The target is a BON domain-containing protein from Paraburkholderia.

Target sequence: MKNRYIPLLFALLAAQTLLSTTPTFAQPQAPQGASLPSLRDLKHPSPEDKQLIKAVRRKLSRTAGLNPSSVSVLAHNGIIVLTGTVPTQDEIGLATSAASQVPGVTSVIDKLTIRAPI

Starting Fv, numbered sequentially along each chain: VH: EVQLVQSGAEVKKPGESLKISCKGSGYSFLFNDMGWVRQMPGKGLEWMGDILPVIDHITYSEKFKVQVTISADKSISTAYLQWSSLKASDTAMYYCARYGTLTIRGGTILVMYWGQGTLVTVSS VL: DIVMTQTPLSLSVTPGQPASISCRSSQSLLYGLGNNNLHWYLQKPGQSPQLLIYKASNRASGVPDRFSGSGSGTDFTLKISRVEAEDVGVYYCSQDYNKVWTFGQGTKVEIK

Predicted complex (target, then binder):
């Protein structure tokens, strides 16, 4: 097995780019502004957030092909976070799409993983 | 303007600990993943893991799961990558990357920005 | 882990000519609603990587339309319709199936 020693290559590339920029492609800008939830906000959901969580869970339970039994839902001001597991990769897509359709949801953050088979 | 600013280059000896940082600004630090990517000298990119700060949800690459610790300090919008005992094979460039997959009615998009890199050199 | 294999590993292109890079995954990256968990990046000399294409065929914001992605399942292609000097660097594909990312080994593109 060849152990390639290239610290000189790193030094050359890092040092030589100090003054040079190549802004060939613009990077996407995320939307800015709006009040963002704190961890306290997520731990103590408002009555509106609680109703949204309930609506999302109801939608998930009614979605054909989706087993939501191990899915957890967080909500704050229209932002949904889905955590936990589903049986298949396709169900990640079903869950995020279904949650996004619920009135009051503005975006869905997908942190779902696939449940490992026994 | 989105900026990811990483801590400066490090020169270390095997067995030493290290914690490098990535400070994000101009976006919602809480609601976007912050990932760590290694690039060994002359090699390609390797994903090490990420964190979603709002819920402290951490995912590790199996290769790096016992090698490093990923964390964040939400009060200063900063993510960390940490070794308890460095090896010479940890010599590499380390990038942070902020990314988010957002699902809205009708579609999913991927937003991604990268830090400038932190060069870590571990030698006797 | 899902292995991502790029071909060629190196490519020398005359300016203004097309270029094509292949990426193959060790398992299908296709999931519900026709999506593929496949992304393309460019790392210019001395720079951080930057996203070009996400979910196989979607150009990231600000990426010129001479870049296009295609493919599904296990076989994917990045095409540059007319290579320009600013396109020099290393191109990577990646996958994020089940929230675990892996990258291809990279394709170095040079101008000849």
């Amino acid at each position: 097995m060849k152990n390639r020693y290239i610290p000189l290559l790193f030094a050359l590339l890092a040092a030589q780019t100090l003054l040079s920029t190549t802004p060939t492609f613009a990077q996407p800008q995320a939307p800015q502004g709006a009040s963002l939830p704190s961890l306290r906000d997520l731990k103590h959901p408002s009555p509106e957030d609680k109703q949204l969580i309930k609506a999302v869970r109801r939608k998930l339970s009614r979605t054909a092909g989706l087993n939501p039994s191990s899915v957890s839902v967080l909500a704050h001001n229209g932002i949904i976070v889905l955590t936990g597991t589903v049986p298949t990769q396709d169900e990640i897509g079903l869950a995020t799409s279904a949650a996004s359709q619920v009135p009051g949801v503005t975006s869905v953050i997908d942190k779902l993983t696939i449940r490992a088979p026994i | 303007e989105v900026q990811l600013v990483q801590s400066g280059a490090e020169v270390k000896k095997p067995g030493e600990s290290l914690k490098i940082s990535c400070k994000g600004s101009g976006y919602s630090f809480l609601f976007n993943d912050m990932g760590w990517v290694r690039q060994m000298p002359g090699k390609g990119l390797e994903w090490m893991g990420d964190i979603l700060p709002v819920i402290d949800h951490i995912t590790y690459s199996e290769k790096f799961k016992v090698q490093v610790t990923i964390s964040a300090d939400k009060s200063i919008s900063t993510a960390y990558l940490q070794w308890s005992s460095l090896k010479a094979s940890d010599t590499a460039m380390y990038y942070c990357a902020r990314y988010g997959t957002l699902t809205i009615r009708g579609g999913t998009i991927l937003v991604m920005y990268w830090g400038q890199g932190t060069l870590v050199t571990v030698s006797s | 882990d899902i292995v991502m294999t790029q071909t060629p590993l190196s490519l020398s292109v005359t300016p203004g000519q097309p270029a094509s890079i292949s990426c193959r995954s060790s398992q299908s990256l296709l999931y519900g609603l026709g999506n593929n968990n496949l992304h393309w990046y460019l790392q210019k000399p001395g720079q951080s990587p930057q996203l070009l294409i996400y979910k196989a065929s979607n150009r990231a914001s600000g990426v010129p339309d001479r870049f296009s992605g295609s493919g599904s399942g296990t076989d994917f292609t990045l095409k540059i319709s007319r290579v320009e000097a600013e396109d020099v660097g290393v191109y990577y594909c990646s996958q994020d199936y089940n929230k675990v990312w892996t990258f291809g080994q990279g394709t170095k593109v040079e101008i000849k």

All structures and outcomes here come from computational prediction, not from an assay.

## Mutant 1: VL Gly32

VL Gly32 to Pro, in CDR-L1, leaves computed binding about level with the starting design, which is the first reference. The glycine backbone hydrogen-bonds to target Asp90. Proline has no backbone NH to donate and rests against Asp90 instead, apparently an even trade. Gly32 stays.

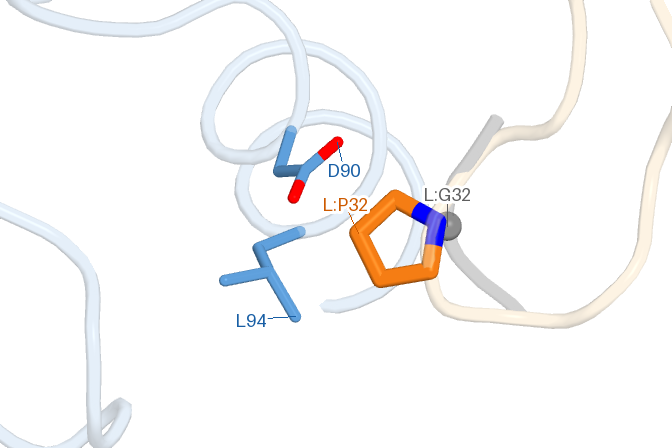
VL Gly32 to Pro near target Asp90 and Leu94, with the old side chain gray, the new one orange and target residues blue. Dashes in these pictures mark polar contacts in a single prediction; only those that persist from model to model count as bonds in the text.

## Mutant 2: VH Ile104, Met112 and Tyr113

VH Ile104 to Asn, Met112 to Tyr and Tyr113 to Leu, all in CDR-H3, are together neutral in the calculation. The first two positions make little contact before or after. Leu113 still touches target Gln27 but lacks the tyrosine's hydrogen bonds to Gln27, Pro28 and Gln29. Those bonds may be worth little, although opposing effects could cancel. None of the mutations is kept.

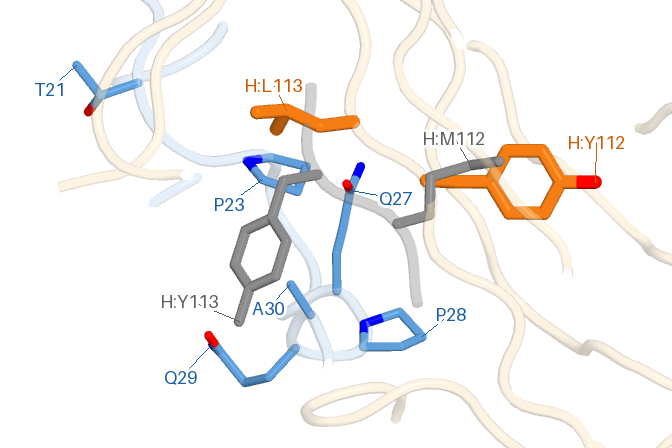
VH Tyr113 to Leu and Met112 to Tyr, with target residues including Gln27, Pro28 and Gln29.

## Mutant 3: VH His57

VH His57 to Val, in CDR-H2, is expected neither to help nor to hurt. Histidine lies against target Lys111, which the shorter valine only grazes, so this contact seems dispensable. The reference is unchanged.

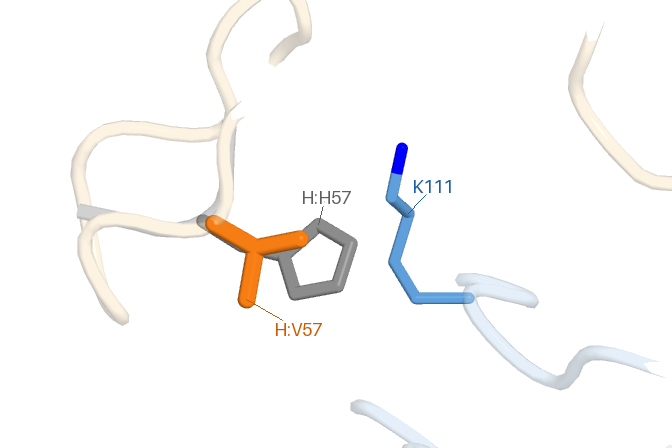
VH His57 to Val beside target Lys111, with the old binder overlaid on the new pose.

## Mutant 4: VL Tyr97

With VL Tyr97 to His, in CDR-L3, predicted binding holds steady. Tyrosine contacts target Gln89 and Ile114, while histidine gives up Ile114 and adds a hydrogen bond to Gln89. The polar gain may offset the lost packing. Tyr97 remains.

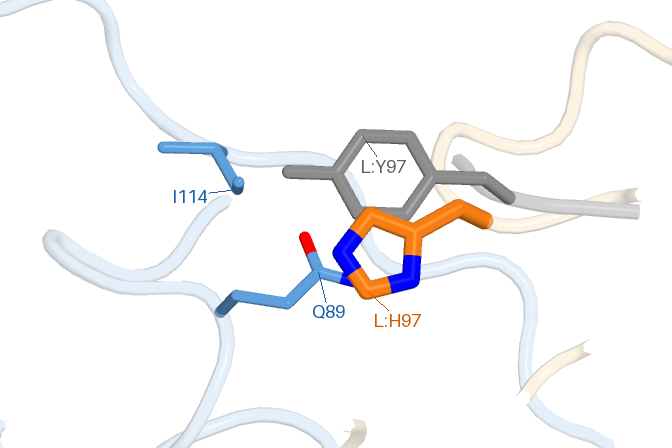
VL Tyr97 to His, with target Gln89 and Ile114.

## Mutant 5: VH Arg105

VH Arg105 to Ser, in CDR-H3, makes no real difference to computed binding and is not adopted. Arginine lies along target Gln101 and hydrogen-bonds to its backbone, whereas serine has no lasting contact. The cost of ordering a long, flexible side chain may cancel what it contributes.

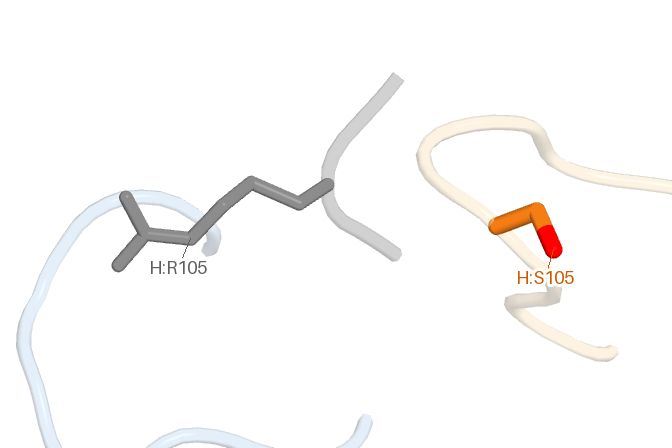
VH Arg105 to Ser, with the old binder overlaid on the new pose and no target residue near enough to draw.

## Mutant 6: VL Ser61

The calculation is indifferent to VL Ser61 to Arg, in CDR-L2. Serine touches target Pro28 and arginine finds no steady partner, suggesting again that this stretch of the target adds little. Ser61 stays.

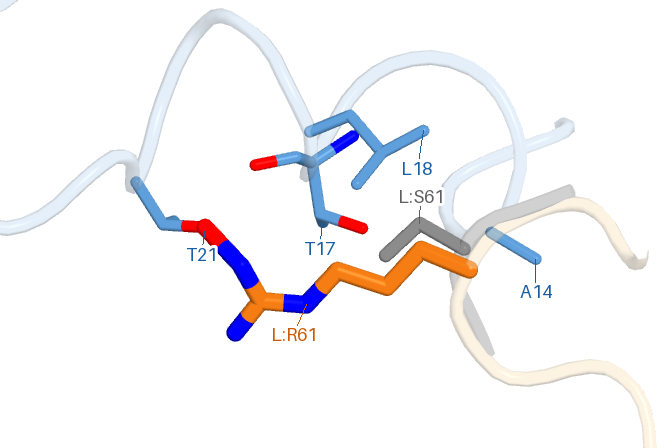
VL Ser61 to Arg near target Ala14, Thr17, Leu18 and Thr21, with the old binder overlaid on the new pose.

## Mutant 7: VH Val111

VH Val111 to Glu, in CDR-H3, is predicted to bind more tightly. Valine only brushes target Pro28, and glutamate makes no persistent contact. The pose shifts and VH Tyr113 lets go of target Gln27, so the contacts do not explain the gain. This mutant becomes the reference.

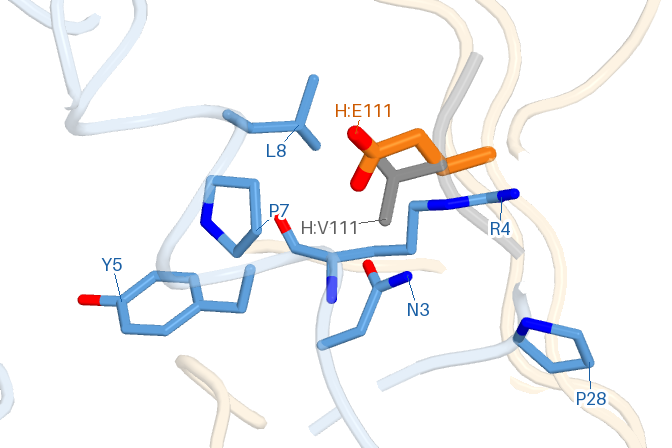
VH Val111 to Glu, with target residues including Arg4, Tyr5 and Pro28.

## Mutant 8: VL Lys99

VL Lys99 to Ile, in CDR-L3, is strongly disfavored by the calculation. Lysine forms a salt bridge with target Asp110, hydrogen-bonds to the Leu112 backbone and lies against Lys111 and Thr113. Isoleucine can supply neither polar interaction, which probably accounts for the drop. The mutant cannot be placed reliably on the target, so its own contacts are unknown. Lys99 is retained.

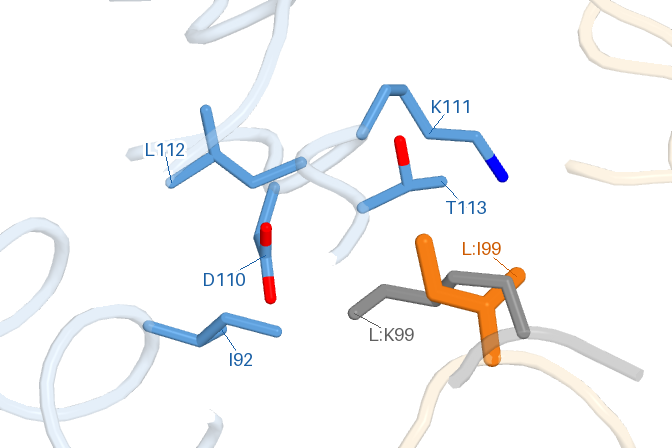
VL Lys99 to Ile, with target Ile92, Asp110, Lys111, Leu112 and Thr113.

## Mutant 9: VH Tyr113

VH Tyr113 to Phe is predicted to bind about as well as the reference. Tyrosine now touches only target Pro28, and phenylalanine contacts Gln27 and Pro28. The hydroxyl appears unnecessary, but the mutation is not carried forward.

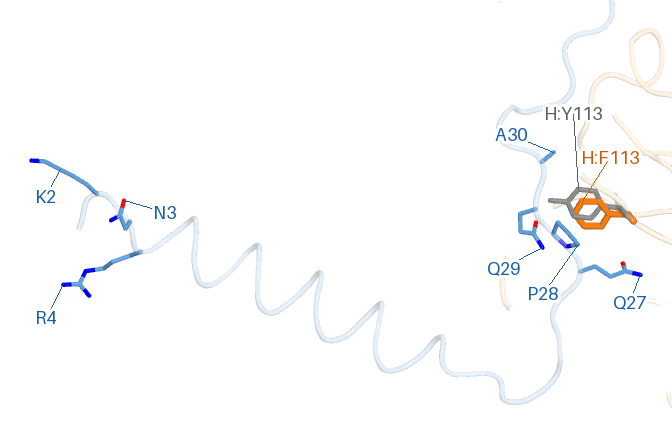
VH Tyr113 to Phe, with target residues including Gln27, Pro28 and Gln29.

## Mutant 10: VL Tyr31

With VL Tyr31 to Asp, in CDR-L1, computed binding goes up. Tyrosine leans on Ile92 in a target helix, while aspartate has no stable contact. In the shifted pose, VL Leu33 meets target Thr96, VH Phe31 reaches target Leu74, and VH His57 touches target Lys111. The benefit may be indirect, with removal of a bulky ring letting other residues settle. This mutant is the new reference.

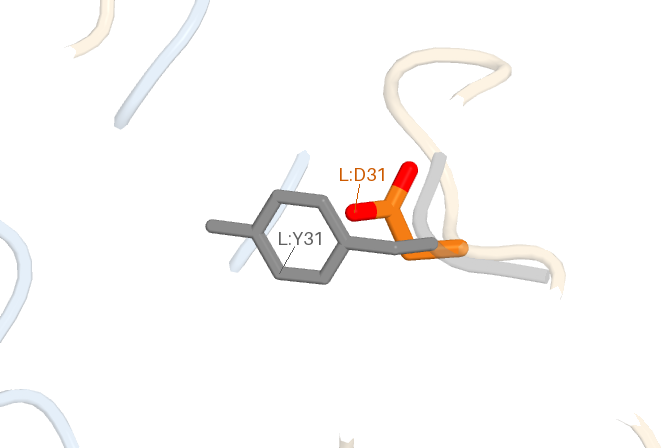
VL Tyr31 to Asp, with the old binder overlaid on the new pose and no target residue within drawing range.

## Mutant 11: VH Glu111

VH Glu111 to Ser has little effect on predicted binding. In the current reference, glutamate sits against target Ala30 and Pro31, and serine loses both. The negative charge therefore seems inessential here, despite the earlier gain over valine. Glu111 stays.

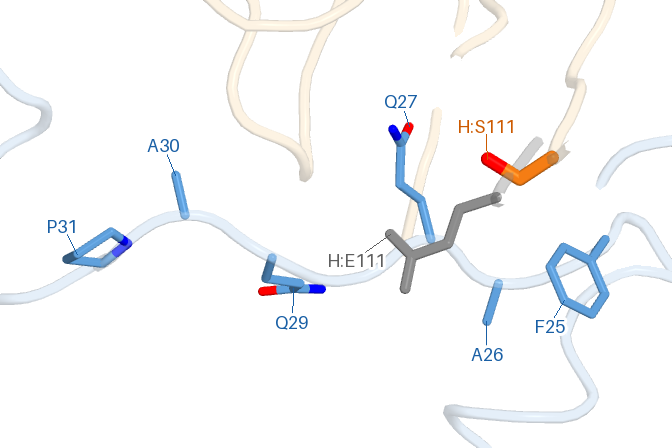
VH Glu111 to Ser, with target residues including Gln29, Ala30 and Pro31.

## Mutant 12: VH Leu102, VH Ile104 and VL Asn37

The mutant combining VH Leu102 to Phe, VH Ile104 to Thr and VL Asn37 to Asp is expected to be a stronger binder. In CDR-H3, position 102 still covers target Ser107 and Ile109, and position 104 still touches Ser107. VL position 37, in CDR-L1, has no regular contact either way. The pose adjusts, and VL Gly32 and Tyr97 gain backbone hydrogen bonds to target Gln89.

An aromatic ring may cover the target strand better than leucine, but no mutation can be credited alone. All three enter the reference.

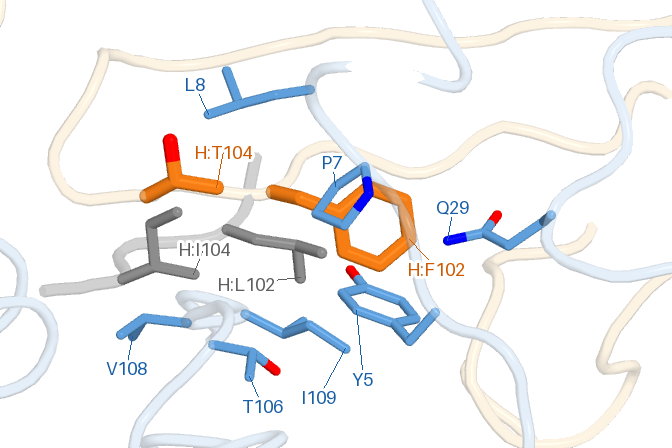
VH Leu102 to Phe and Ile104 to Thr, with target residues including Thr106, Val108 and Ile109.

## Mutant 13: VH Tyr113

On this reference, VH Tyr113 to Phe again leaves computed binding essentially unchanged. Tyrosine here touches target Thr24, and phenylalanine has no consistent partner. Contacts that wander between references suggest a peripheral position. Tyr113 remains.

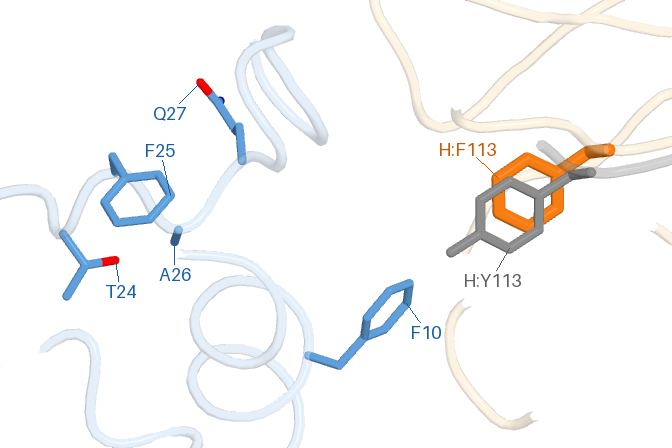
VH Tyr113 to Phe, with target residues including Thr24, Phe25 and Gln27.

## Mutant 14: VH Leu52, VH Arg105 and VL Tyr97

With VH Leu52 to Gly, VH Arg105 to Lys and VL Tyr97 to Phe, computed binding goes down sharply, and the Fv takes a different pose. Glycine removes the CDR-H2 leucine's packing against target Lys111. Lysine hydrogen-bonds to the target backbone at Ser100 and Val105 instead of Val102, while phenylalanine preserves the contacts with target Gln89.

Since VH 105 and VL 97 tolerate other substitutions in earlier mutants, losing Leu52 is the likeliest cause, though it is not tested alone. The reference stands.

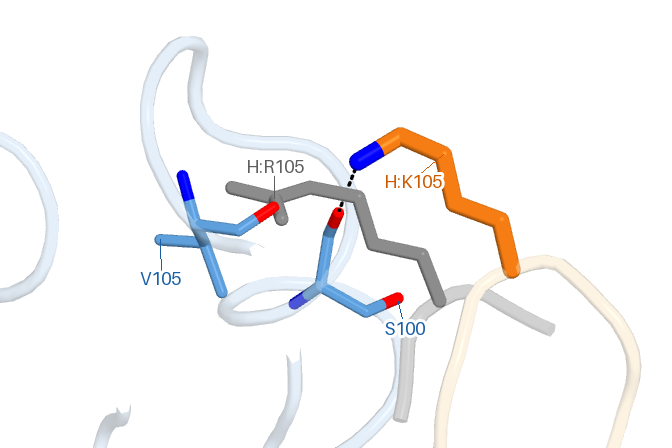
VH Arg105 to Lys near target Ser100 and Val105, with the old binder overlaid on the new pose.

## Mutant 15: VH Phe31

VH Phe31 to Val, in CDR-H1, is predicted to bind more weakly. The ring occupies a largely hydrophobic patch formed by target Pro37, Leu42, Leu74, His76, Ile79, Val81 and Ile109. Valine reaches only Pro37 and Ile109. It is nonpolar too, but appears too small for the site, and new contacts with target Phe25 and Pro28 elsewhere do not compensate. Phe31 is kept.

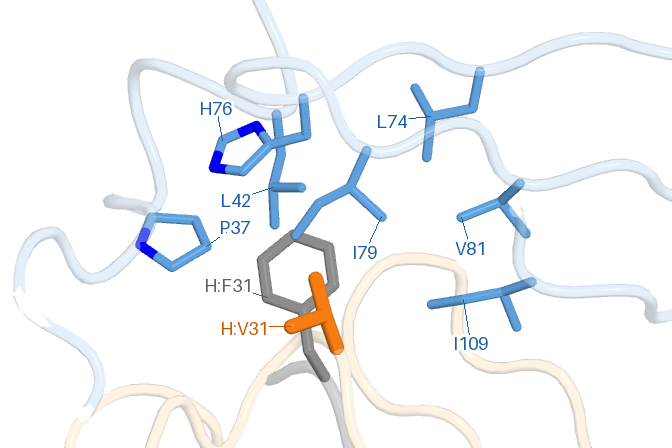
VH Phe31 to Val, with target Pro37, Leu42, Leu74, His76, Ile79, Val81 and Ile109.

## Mutant 16: VH Thr104

VH Thr104 to Ser is neither favored nor disfavored by the calculation. The contact moves from target Ser107 to Pro28, and VH Phe102 also leaves Ser107. Threonine's methyl group thus seems to matter little. The reference is unchanged.

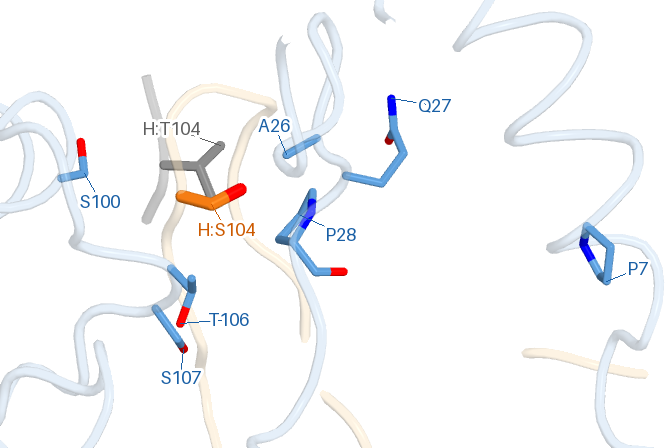
VH Thr104 to Ser, with target residues including Pro28, Thr106 and Ser107.

## Overall ranking

Mutant 12 ranks best overall and is predicted to bind far more tightly than the start, with a confidently modelled interface. It carries VH Leu102 to Phe, Ile104 to Thr and Val111 to Glu, along with VL Tyr31 to Asp and Asn37 to Asp.

Final sequence: VH: EVQLVQSGAEVKKPGESLKISCKGSGYSFLFNDMGWVRQMPGKGLEWMGDILPVIDHITYSEKFKVQVTISADKSISTAYLQWSSLKASDTAMYYCARYGTFTTRGGTILEMYWGQGTLVTVSS VL: DIVMTQTPLSLSVTPGQPASISCRSSQSLLDGLGNNDLHWYLQKPGQSPQLLIYKASNRASGVPDRFSGSGSGTDFTLKISRVEAEDVGVYYCSQDYNKVWTFGQGTKVEIK

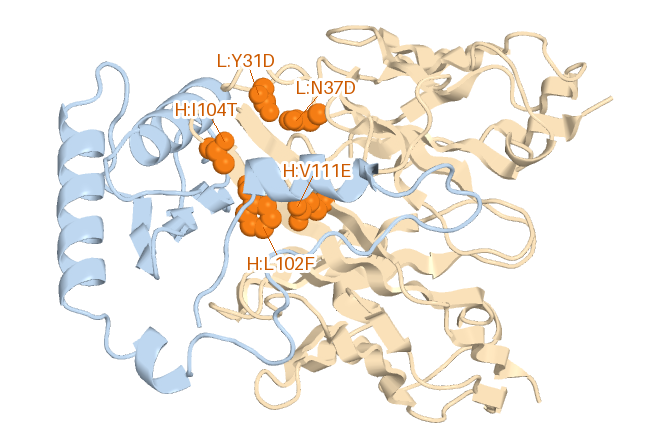
The final complex, with the target pale blue, the binder pale orange and side chains that differ from the start as orange spheres.

## What this target wants

The predictions most clearly favor a large hydrophobic ring at VH 31, covering the patch around target Ile79, Val81 and Ile109, and a positively charged hydrogen-bond donor at VL 99, facing target Asp110 and the Leu112 backbone. A nonpolar side chain at VH 52 probably matters too. It lies against target Lys111, which also forms a salt bridge with the untested VH Asp33.

In the favored design, CDR-H3 runs along a target strand, with VH Phe102 on target Ile109 and the untested VH Thr103 pairing backbone to backbone with target Val108. At VL 31, aspartate is preferred to tyrosine, possibly because it lets CDR-L1 settle on the helix around target Thr96. At VH 111, glutamate is preferred to valine and serine does about as well, suggesting that a polar residue suffices.

The predictions argue against shrinking VH Phe31, making VL Lys99 hydrophobic and, less certainly, removing the VH Leu52 side chain. They show little return from adjusting contacts with the target segment from Thr24 to Pro31.